# How side chains shaped a minibinder for a P-II nitrogen regulator

The target was a P-II family nitrogen regulator, one of the small signalling proteins that help cells adjust their nitrogen metabolism. The site spanned several of its β-strands, the adjoining loops and part of a helix.

Target sequence: MTTQKIEAIIRVSALELVEEALKNAGVSGLTISRVRGYGAYRNYFRDDWTHRYARLEIFTSRAREIADLIVDSAHTGQAGDGIVAIEPVDEVIRIKTRDGFQSGED

The starting design was an 86-residue minibinder: SEEDKFDVFFFIDEETGKRLLIVYQKNAKVPKGLISVKLVEENGKLSYVLPEDVEEKMKRLGISESTLEKLIKKFVAQVQKDLFDN

Computed backbone of the complex, before any changes:
């Protein structure tokens, strides 16, 4: 299996459900940052005309499975649900071992 | 047109205040990645910085350089108005 990078941008309101789903699936290594923004539509009538999102980054050998899990957990069907992308990576090196990603690890 | 295959989100990192545009393929069945474009502000004027691997990311997304520049410049102008010109 090949290690890939998942990048996801989801609504903050979906974050707890997605985190729980990832934990239950055995994903232990993810990076979460909070962002606020907008796409093609924004609501100028709110004090906060941006919407709050979480940006997730995951390195995994189970990229399709984990990406689908994020989509299923975050889906509402409405505009602004977010995006999930799978990207190749040239090399992933674990700092603890100073070696590449080992088979079966997440 | 080619532009209709792509969309852009604008984001502000809440911890650092850094601003990004995210260019991605709209309605793709298979995720193909995204292009993260850093926005830089100086004296109320916004400019952008393309990532070092932008050529590889353009090929992956199937976006031409001219279309990418057009989308970025359009959204930079929109963000400039929203943040600084109001």
């Amino acid at each position: 299996m090949t290690t890939q990078k998942i990048e996801a941008i989801i609504r903050v309101s979906a974050l707890e459900l997605v985190e729980e789903a990832l934990k239950n699936a055995g994903v232990s290594g993810l990076t979460i940052s909070r962002v606020r923004g907008y796409g093609a539509y924004r609501n100028y009538f709110r004090d906060d005309w941006t919407h709050r999102y979480a940006r997730l980054e995951i390195f995994t050998s189970r990229a399709r499975e984990i990406a689908d899990l994020i989509v299923d957990s975050a889906h509402t069907g409405q505009a602004g649900d977010g995006i999930v992308a799978i990207e190749p990576v040239d090399e992933v090196i674990r700092i603890k071992t100073r070696d590449g990603f080992q088979s079966g690890e997440d | 047109s080619e532009e209709d295959k792509f969309d852009v989100f604008f984001f502000i990192d809440e911890e650092t205040g850094k601003r990004l545009l995210i260019v991605y393929q709209k309605n793709a069945k298979v995720p193909k990645g995204l292009i993260s474009v850093k926005l830089v502000e100086e004296n109320g004027k916004l400019s952008y910085v393309l990532p070092e691997d932008v050529e590889e990311k353009m090929k992956r997304l199937g976006i031409s350089e001219s279309t990418l520049e057009k989308l970025i410049k359009k959204f930079v102008a929109q963000v400039q108005k929203d943040l600084f010109d109001n």

All structures and binding outcomes described here were computed, and none was measured. Each variant was built from the best design up to that point, called the reference, and compared with it. Substitutions always refer to the binder.

## The paired strand and its surroundings

The substitution p.Phe10Ile, in the binder's first strand, lowered computed binding. Phe10 had formed a backbone hydrogen bond with target Tyr38 and rested against that residue. With isoleucine, no reliable bound arrangement emerged, so the value of the aromatic ring could only be inferred.

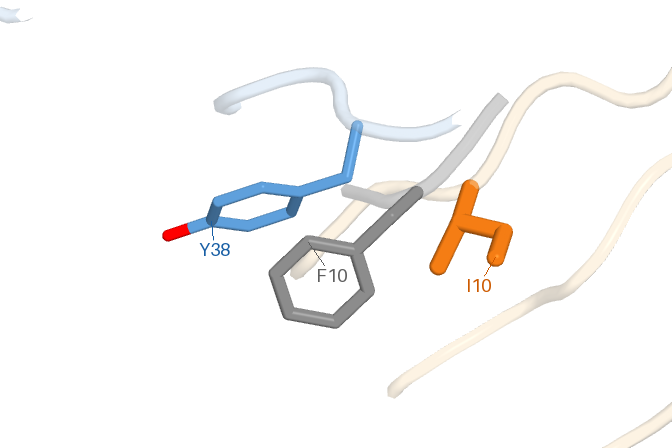
Close-up of p.Phe10Ile beside target Tyr38, with the old side chain in gray, the new one in orange and target residues in blue. In every panel, a dashed line is a polar contact in that particular model; the description keeps to bonds found in a majority of the models.

Combining p.Phe9Val and p.Ile12Tyr in the same strand gave a poorer predicted binder. Phe9 had lain against target Gly39 and Ile83, while Ile12 had paired with the backbone of target Arg36. The variant could not be placed with confidence, and either substitution may have been responsible.

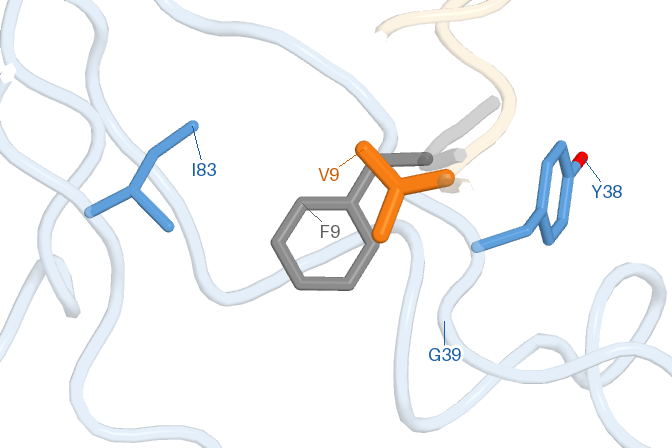
The p.Phe9Val substitution with target Tyr38, Gly39 and Ile83.

In the first helix, p.Arg60Phe left computed binding about level. Phenylalanine leaned on target Pro88 as arginine had, suggesting that this contact did not need a charge. The starting design remained the reference.

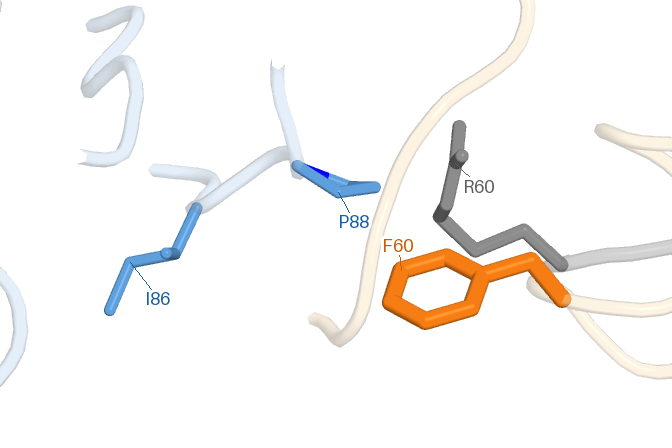
A view of p.Arg60Phe near target Ile86 and Pro88.

A variant with p.Tyr24Ala in the second strand and p.Phe75Thr in the second helix performed much like the reference in silico and was set aside. Ala24 lost tyrosine's contact with target Ile83, while Thr75 met target Tyr41 where phenylalanine had only grazed Gly39. Binder Val30 and Pro31 also gained contacts, so gains and losses may have cancelled.

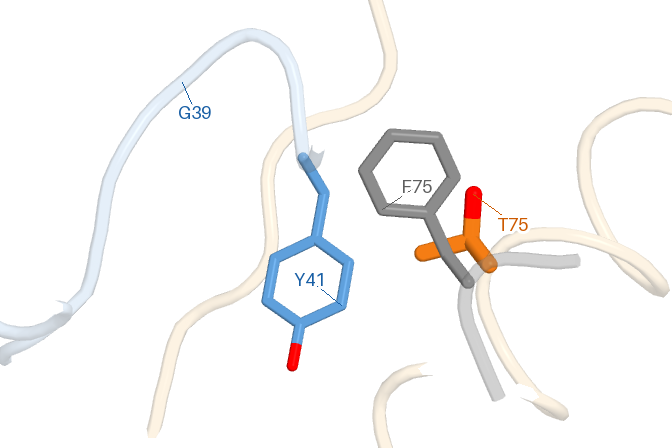
The p.Phe75Thr substitution alongside target Gly39 and Tyr41.

With p.Phe11Ile in the first strand, computed binding went up, and this variant became the reference. Isoleucine kept the hydrophobic contacts with target Ile9 and Val35 but gave up target Tyr53, which binder Phe9 now touched. A smaller, β-branched side chain suits a strand, and it may have let its neighbour settle more comfortably.

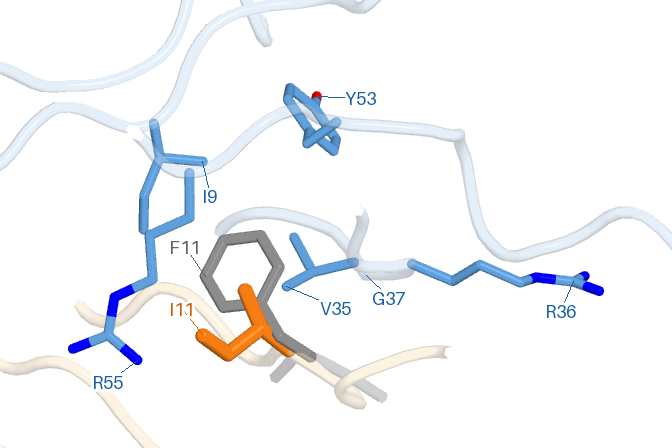
Close-up of p.Phe11Ile among target Ile9, Val35, Arg36, Gly37, Tyr53 and Arg55.

Just beyond that strand, p.Glu14Tyr underperformed badly in silico. Glu14 had hydrogen-bonded to the backbone of target Arg34 and lain along Arg34, Val35 and Arg36. The variant had no dependable bound model, but a bulky neutral ring plausibly suited this arginine-rich surface less well than an acid.

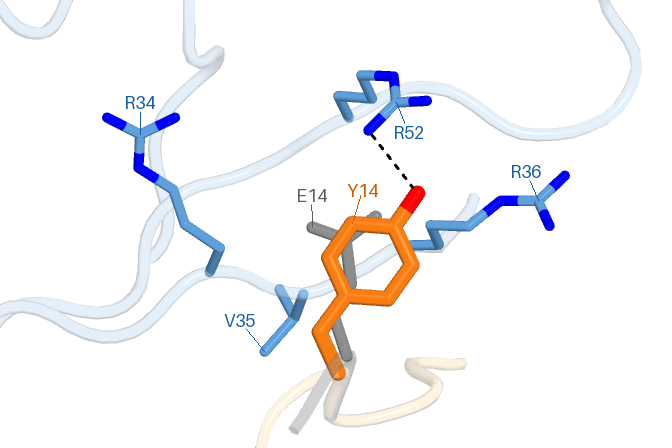
The p.Glu14Tyr substitution with target Arg34, Val35, Arg36 and Arg52.

## The flanking helix and loop

The second-helix variant p.Leu83Tyr was expected to be a weaker binder. Leucine had made no consistent target contact, whereas tyrosine hydrogen-bonded to the backbone of target Tyr44. However, binder Asp82 lost its hydrogen bond to target Tyr38, so the new bond may have come at the expense of the helix's existing fit.

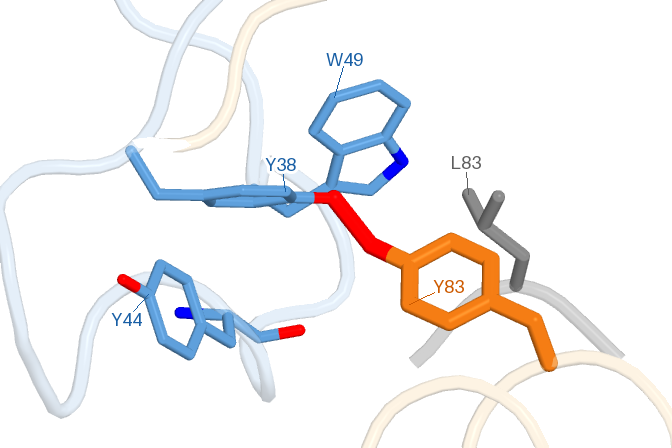
A view of p.Leu83Tyr near target Tyr38, Tyr44 and Trp49.

Together, the loop substitutions p.Lys29Phe and p.Pro31Ile made no appreciable difference to computed binding and were not kept. Phe29 still touched target Val71 and reached His75, but could not form lysine's salt bridges to target Asp68 and Asp72. Ile31 retained proline's backbone hydrogen bond with target Ile86, added backbone bonding to Val84 and touched Ala85. Better pairing may have offset the lost charge attraction.

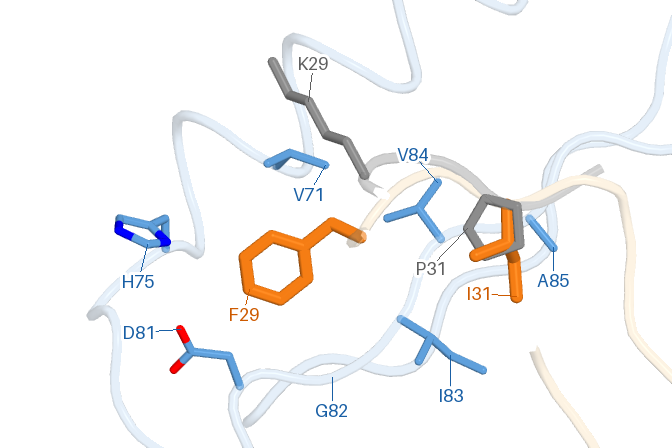
The p.Pro31Ile and p.Lys29Phe substitutions with target Val71, His75 and the stretch from Asp81 to Ala85.

On its own, p.Pro31Ser sent computed binding sharply up and was carried forward. Serine hydrogen-bonded through its backbone to target Val84 as well as Ile86, and sat against Ala85. Unlike proline, it has a backbone NH to donate, which probably helped.

Isoleucine had made the same contacts, though, so these alone did not explain the gain. The difference may have been serine's small size or the retention of binder Lys29, which now also pressed against target Asp68.

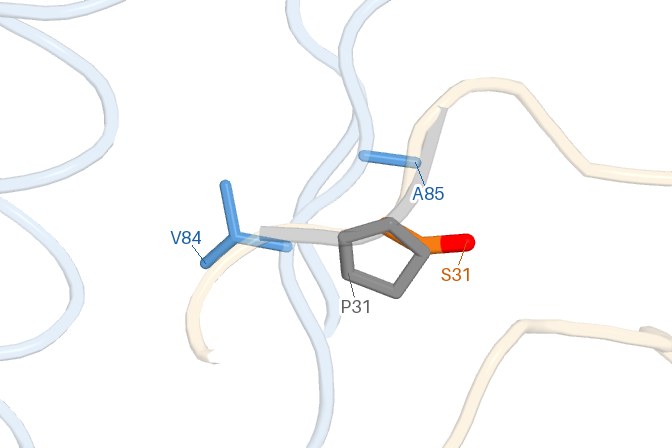
Close-up of p.Pro31Ser beside target Val84 and Ala85.

## Charges around the strand and helices

Early in the first strand, p.Asp7Ile produced a poorer predicted binder. Aspartate had only brushed target Ala40, and isoleucine scarcely reached target Ile83. Elsewhere, binder Phe75 lost contact with target Ala40 while binder Tyr24 gained target Ala85. These small shifts offered no clear explanation.

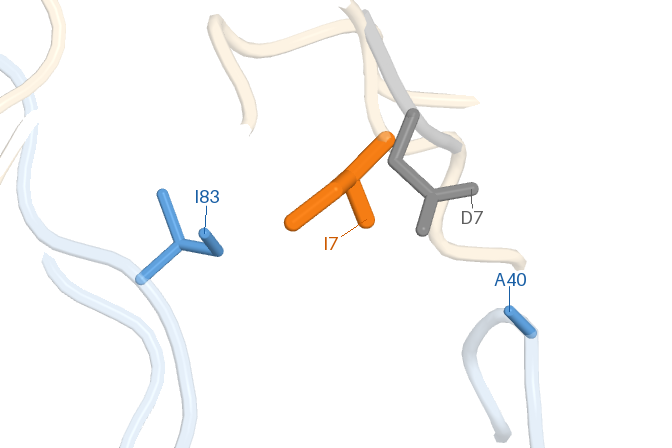
The p.Asp7Ile substitution with target Ala40 and Ile83.

The variant pairing p.Ile12Glu with p.Phe75Lys outperformed the reference in silico and replaced it. Glu12 preserved the strand's backbone bond to target Arg36 and added packing and a salt bridge with that arginine. On the second helix, Lys75 exchanged phenylalanine's contact with target Ala40 for packing against Tyr38 and a hydrogen bond to the Gly39 backbone. Both changes looked chemically favorable, but neither was tested alone.

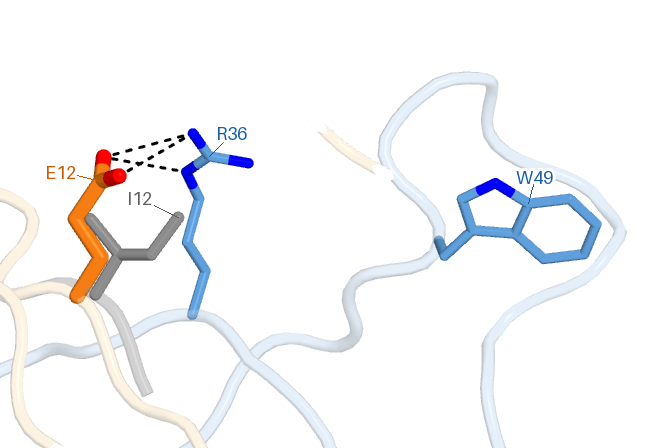
A view of p.Ile12Glu near target Arg36 and Trp49.

Computed binding held steady with p.Arg60Lys, which was not adopted. Lysine stayed against target Pro88 but lacked arginine's hydrogen bond to the backbone of target Ile86. As with phenylalanine earlier, arginine's particular chemistry seemed dispensable.

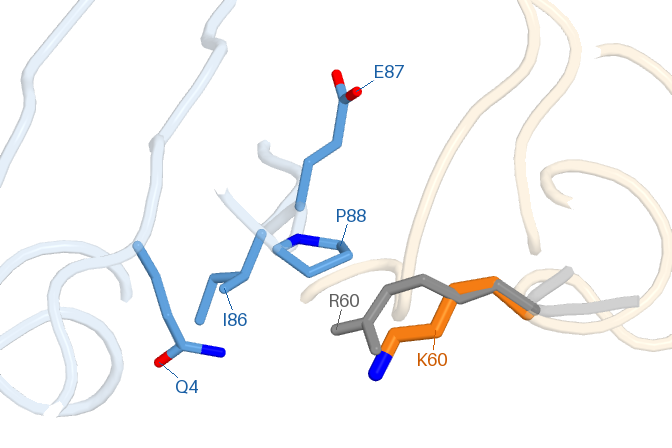
The p.Arg60Lys substitution among target Gln4, Ile86, Glu87 and Pro88.

## The loop against the target's acidic residues

The p.Lys29Arg variant was expected to bind about as well as the reference, so lysine stayed. Arginine reproduced the salt bridges to target Asp68 and Asp72 and the contact with Val71. Either long, positive side chain appeared to suit this acidic face of the target's helix.

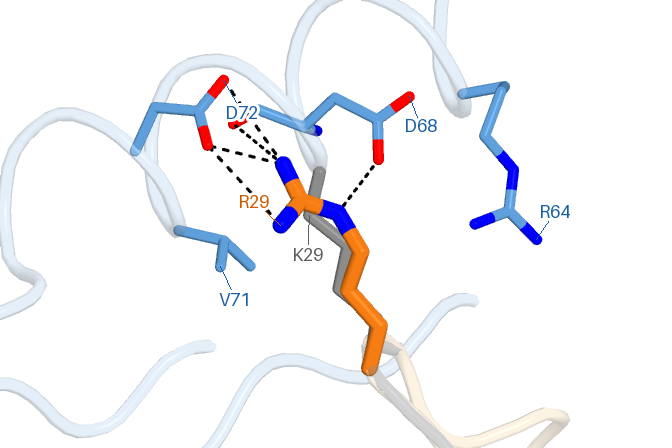
Close-up of p.Lys29Arg with target Arg64, Asp68, Val71 and Asp72.

Further along the loop, p.Leu34Lys left computed binding essentially unchanged and was not retained. Like leucine, lysine lay against target Glu7, Ala85 and Glu87, and it added salt bridges to the glutamates. The cost of drawing charged groups away from water may have consumed that benefit.

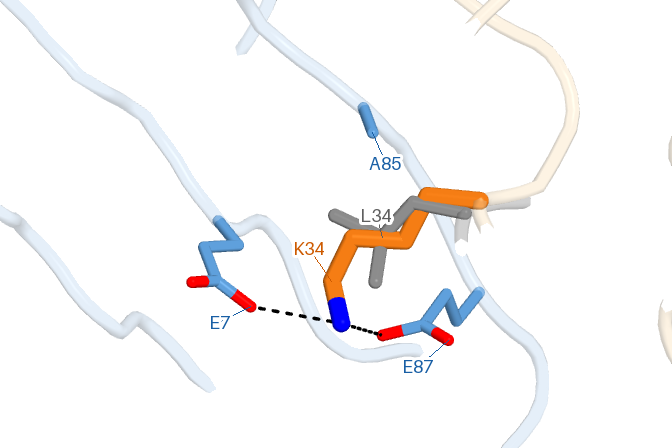
The p.Leu34Lys substitution beside target Glu7, Ala85 and Glu87.

When p.Leu34His was combined with p.Val79Asp in the second helix, computed binding fell steeply. His34 kept leucine's packing partners and added hydrogen bonding to target Glu87. Asp79 replaced valine's nonpolar contact with target Tyr38 with a hydrogen bond, while binder Asp82 lost its own bond to that tyrosine. Placing a charge against the ring was a plausible cause, although the effects of the substitutions were not separated.

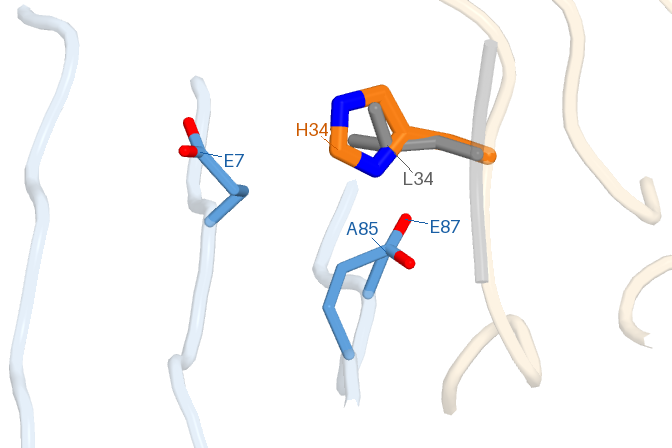
A view of p.Leu34His with target Glu7, Ala85 and Glu87.

## The strand's aromatic residues

The p.Phe10Val variant underperformed in silico. Valine maintained the backbone bond and packing with target Tyr38 but lost phenylalanine's contact with target Gly37. Binder Phe9 and Lys75 also stopped packing against Tyr38. Along with the earlier isoleucine result, this suggested that the larger ring supported a fit that smaller, branched side chains could not.

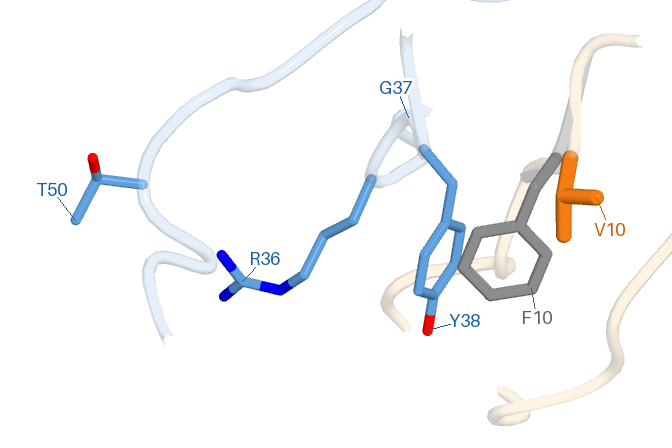
Close-up of p.Phe10Val near target Arg36, Gly37, Tyr38 and Thr50.

Introducing p.Phe9Arg with p.Glu14Pro gave a far poorer predicted binder. Phe9 had nestled among target Ile9, Tyr38, Gly39 and Tyr53, while Glu14 had made a backbone bond with target Arg34 and a salt bridge with Arg52. No trustworthy bound structure emerged. Arginine may have been unwelcome in a largely nonpolar patch, and proline lacks both glutamate's charge and its backbone NH, so either could have contributed.

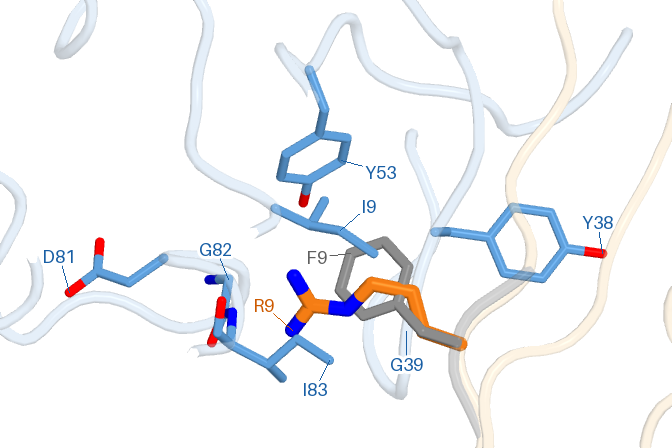
The p.Phe9Arg substitution, with the variant laid onto the reference's pose, near target residues including Ile9, Tyr38, Gly39, Tyr53 and Ile83.

## The interface as a whole

The best design carried p.Phe11Ile, p.Ile12Glu, p.Pro31Ser and p.Phe75Lys. It was expected to be a much stronger binder than the starting design, and its interface was modelled with confidence.

Its sequence: SEEDKFDVFFIEDEETGKRLLIVYQKNAKVSKGLISVKLVEENGKLSYVLPEDVEEKMKRLGISESTLEKLIKKKVAQVQKDLFDN

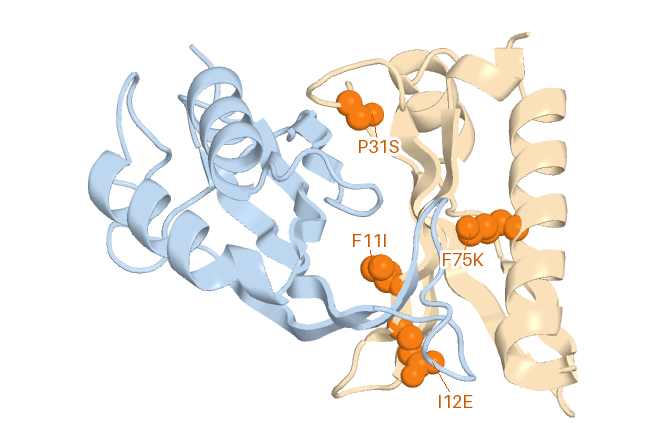
The whole final complex, with the target in pale blue, the binder in pale orange and side chains that differ from the start as orange spheres.

The predictions favored a binder that paired its backbone with two stretches of the target: binder residues 10, 12 and 14 along target Arg34 to Tyr38, and binder Ser31 and Gly33 along target Val84 to Ile86. In the binder's strand, they preferred phenylalanine at position 10 and the more compact isoleucine at 11. Phe9 filled a nonpolar patch and glutamates at 12 and 14 met target arginines, though positions 9 and 12 were only changed in combination.

In the binder's loop, the predictions strongly favored serine over proline at 31, in a design with a positive residue at 29 facing the target's aspartates. On the second helix, the favored arrangement gathered Lys75, Val79 and Asp82 around target Tyr38. Binder position 60 tolerated both aromatic and basic side chains, and 34 accepted leucine or lysine.

The predictions argued against smaller branched residues at binder position 10, tyrosine at 14 or 83, and isoleucine at 7. Less certainly, because these changes came in pairs, they also discouraged replacing Phe9, putting proline at 14 or placing an acid at 79. An added hydrogen bond or salt bridge did not reliably raise computed binding, and the favored designs gained their polar contacts while keeping backbone pairing and the central hydrophobic packing intact.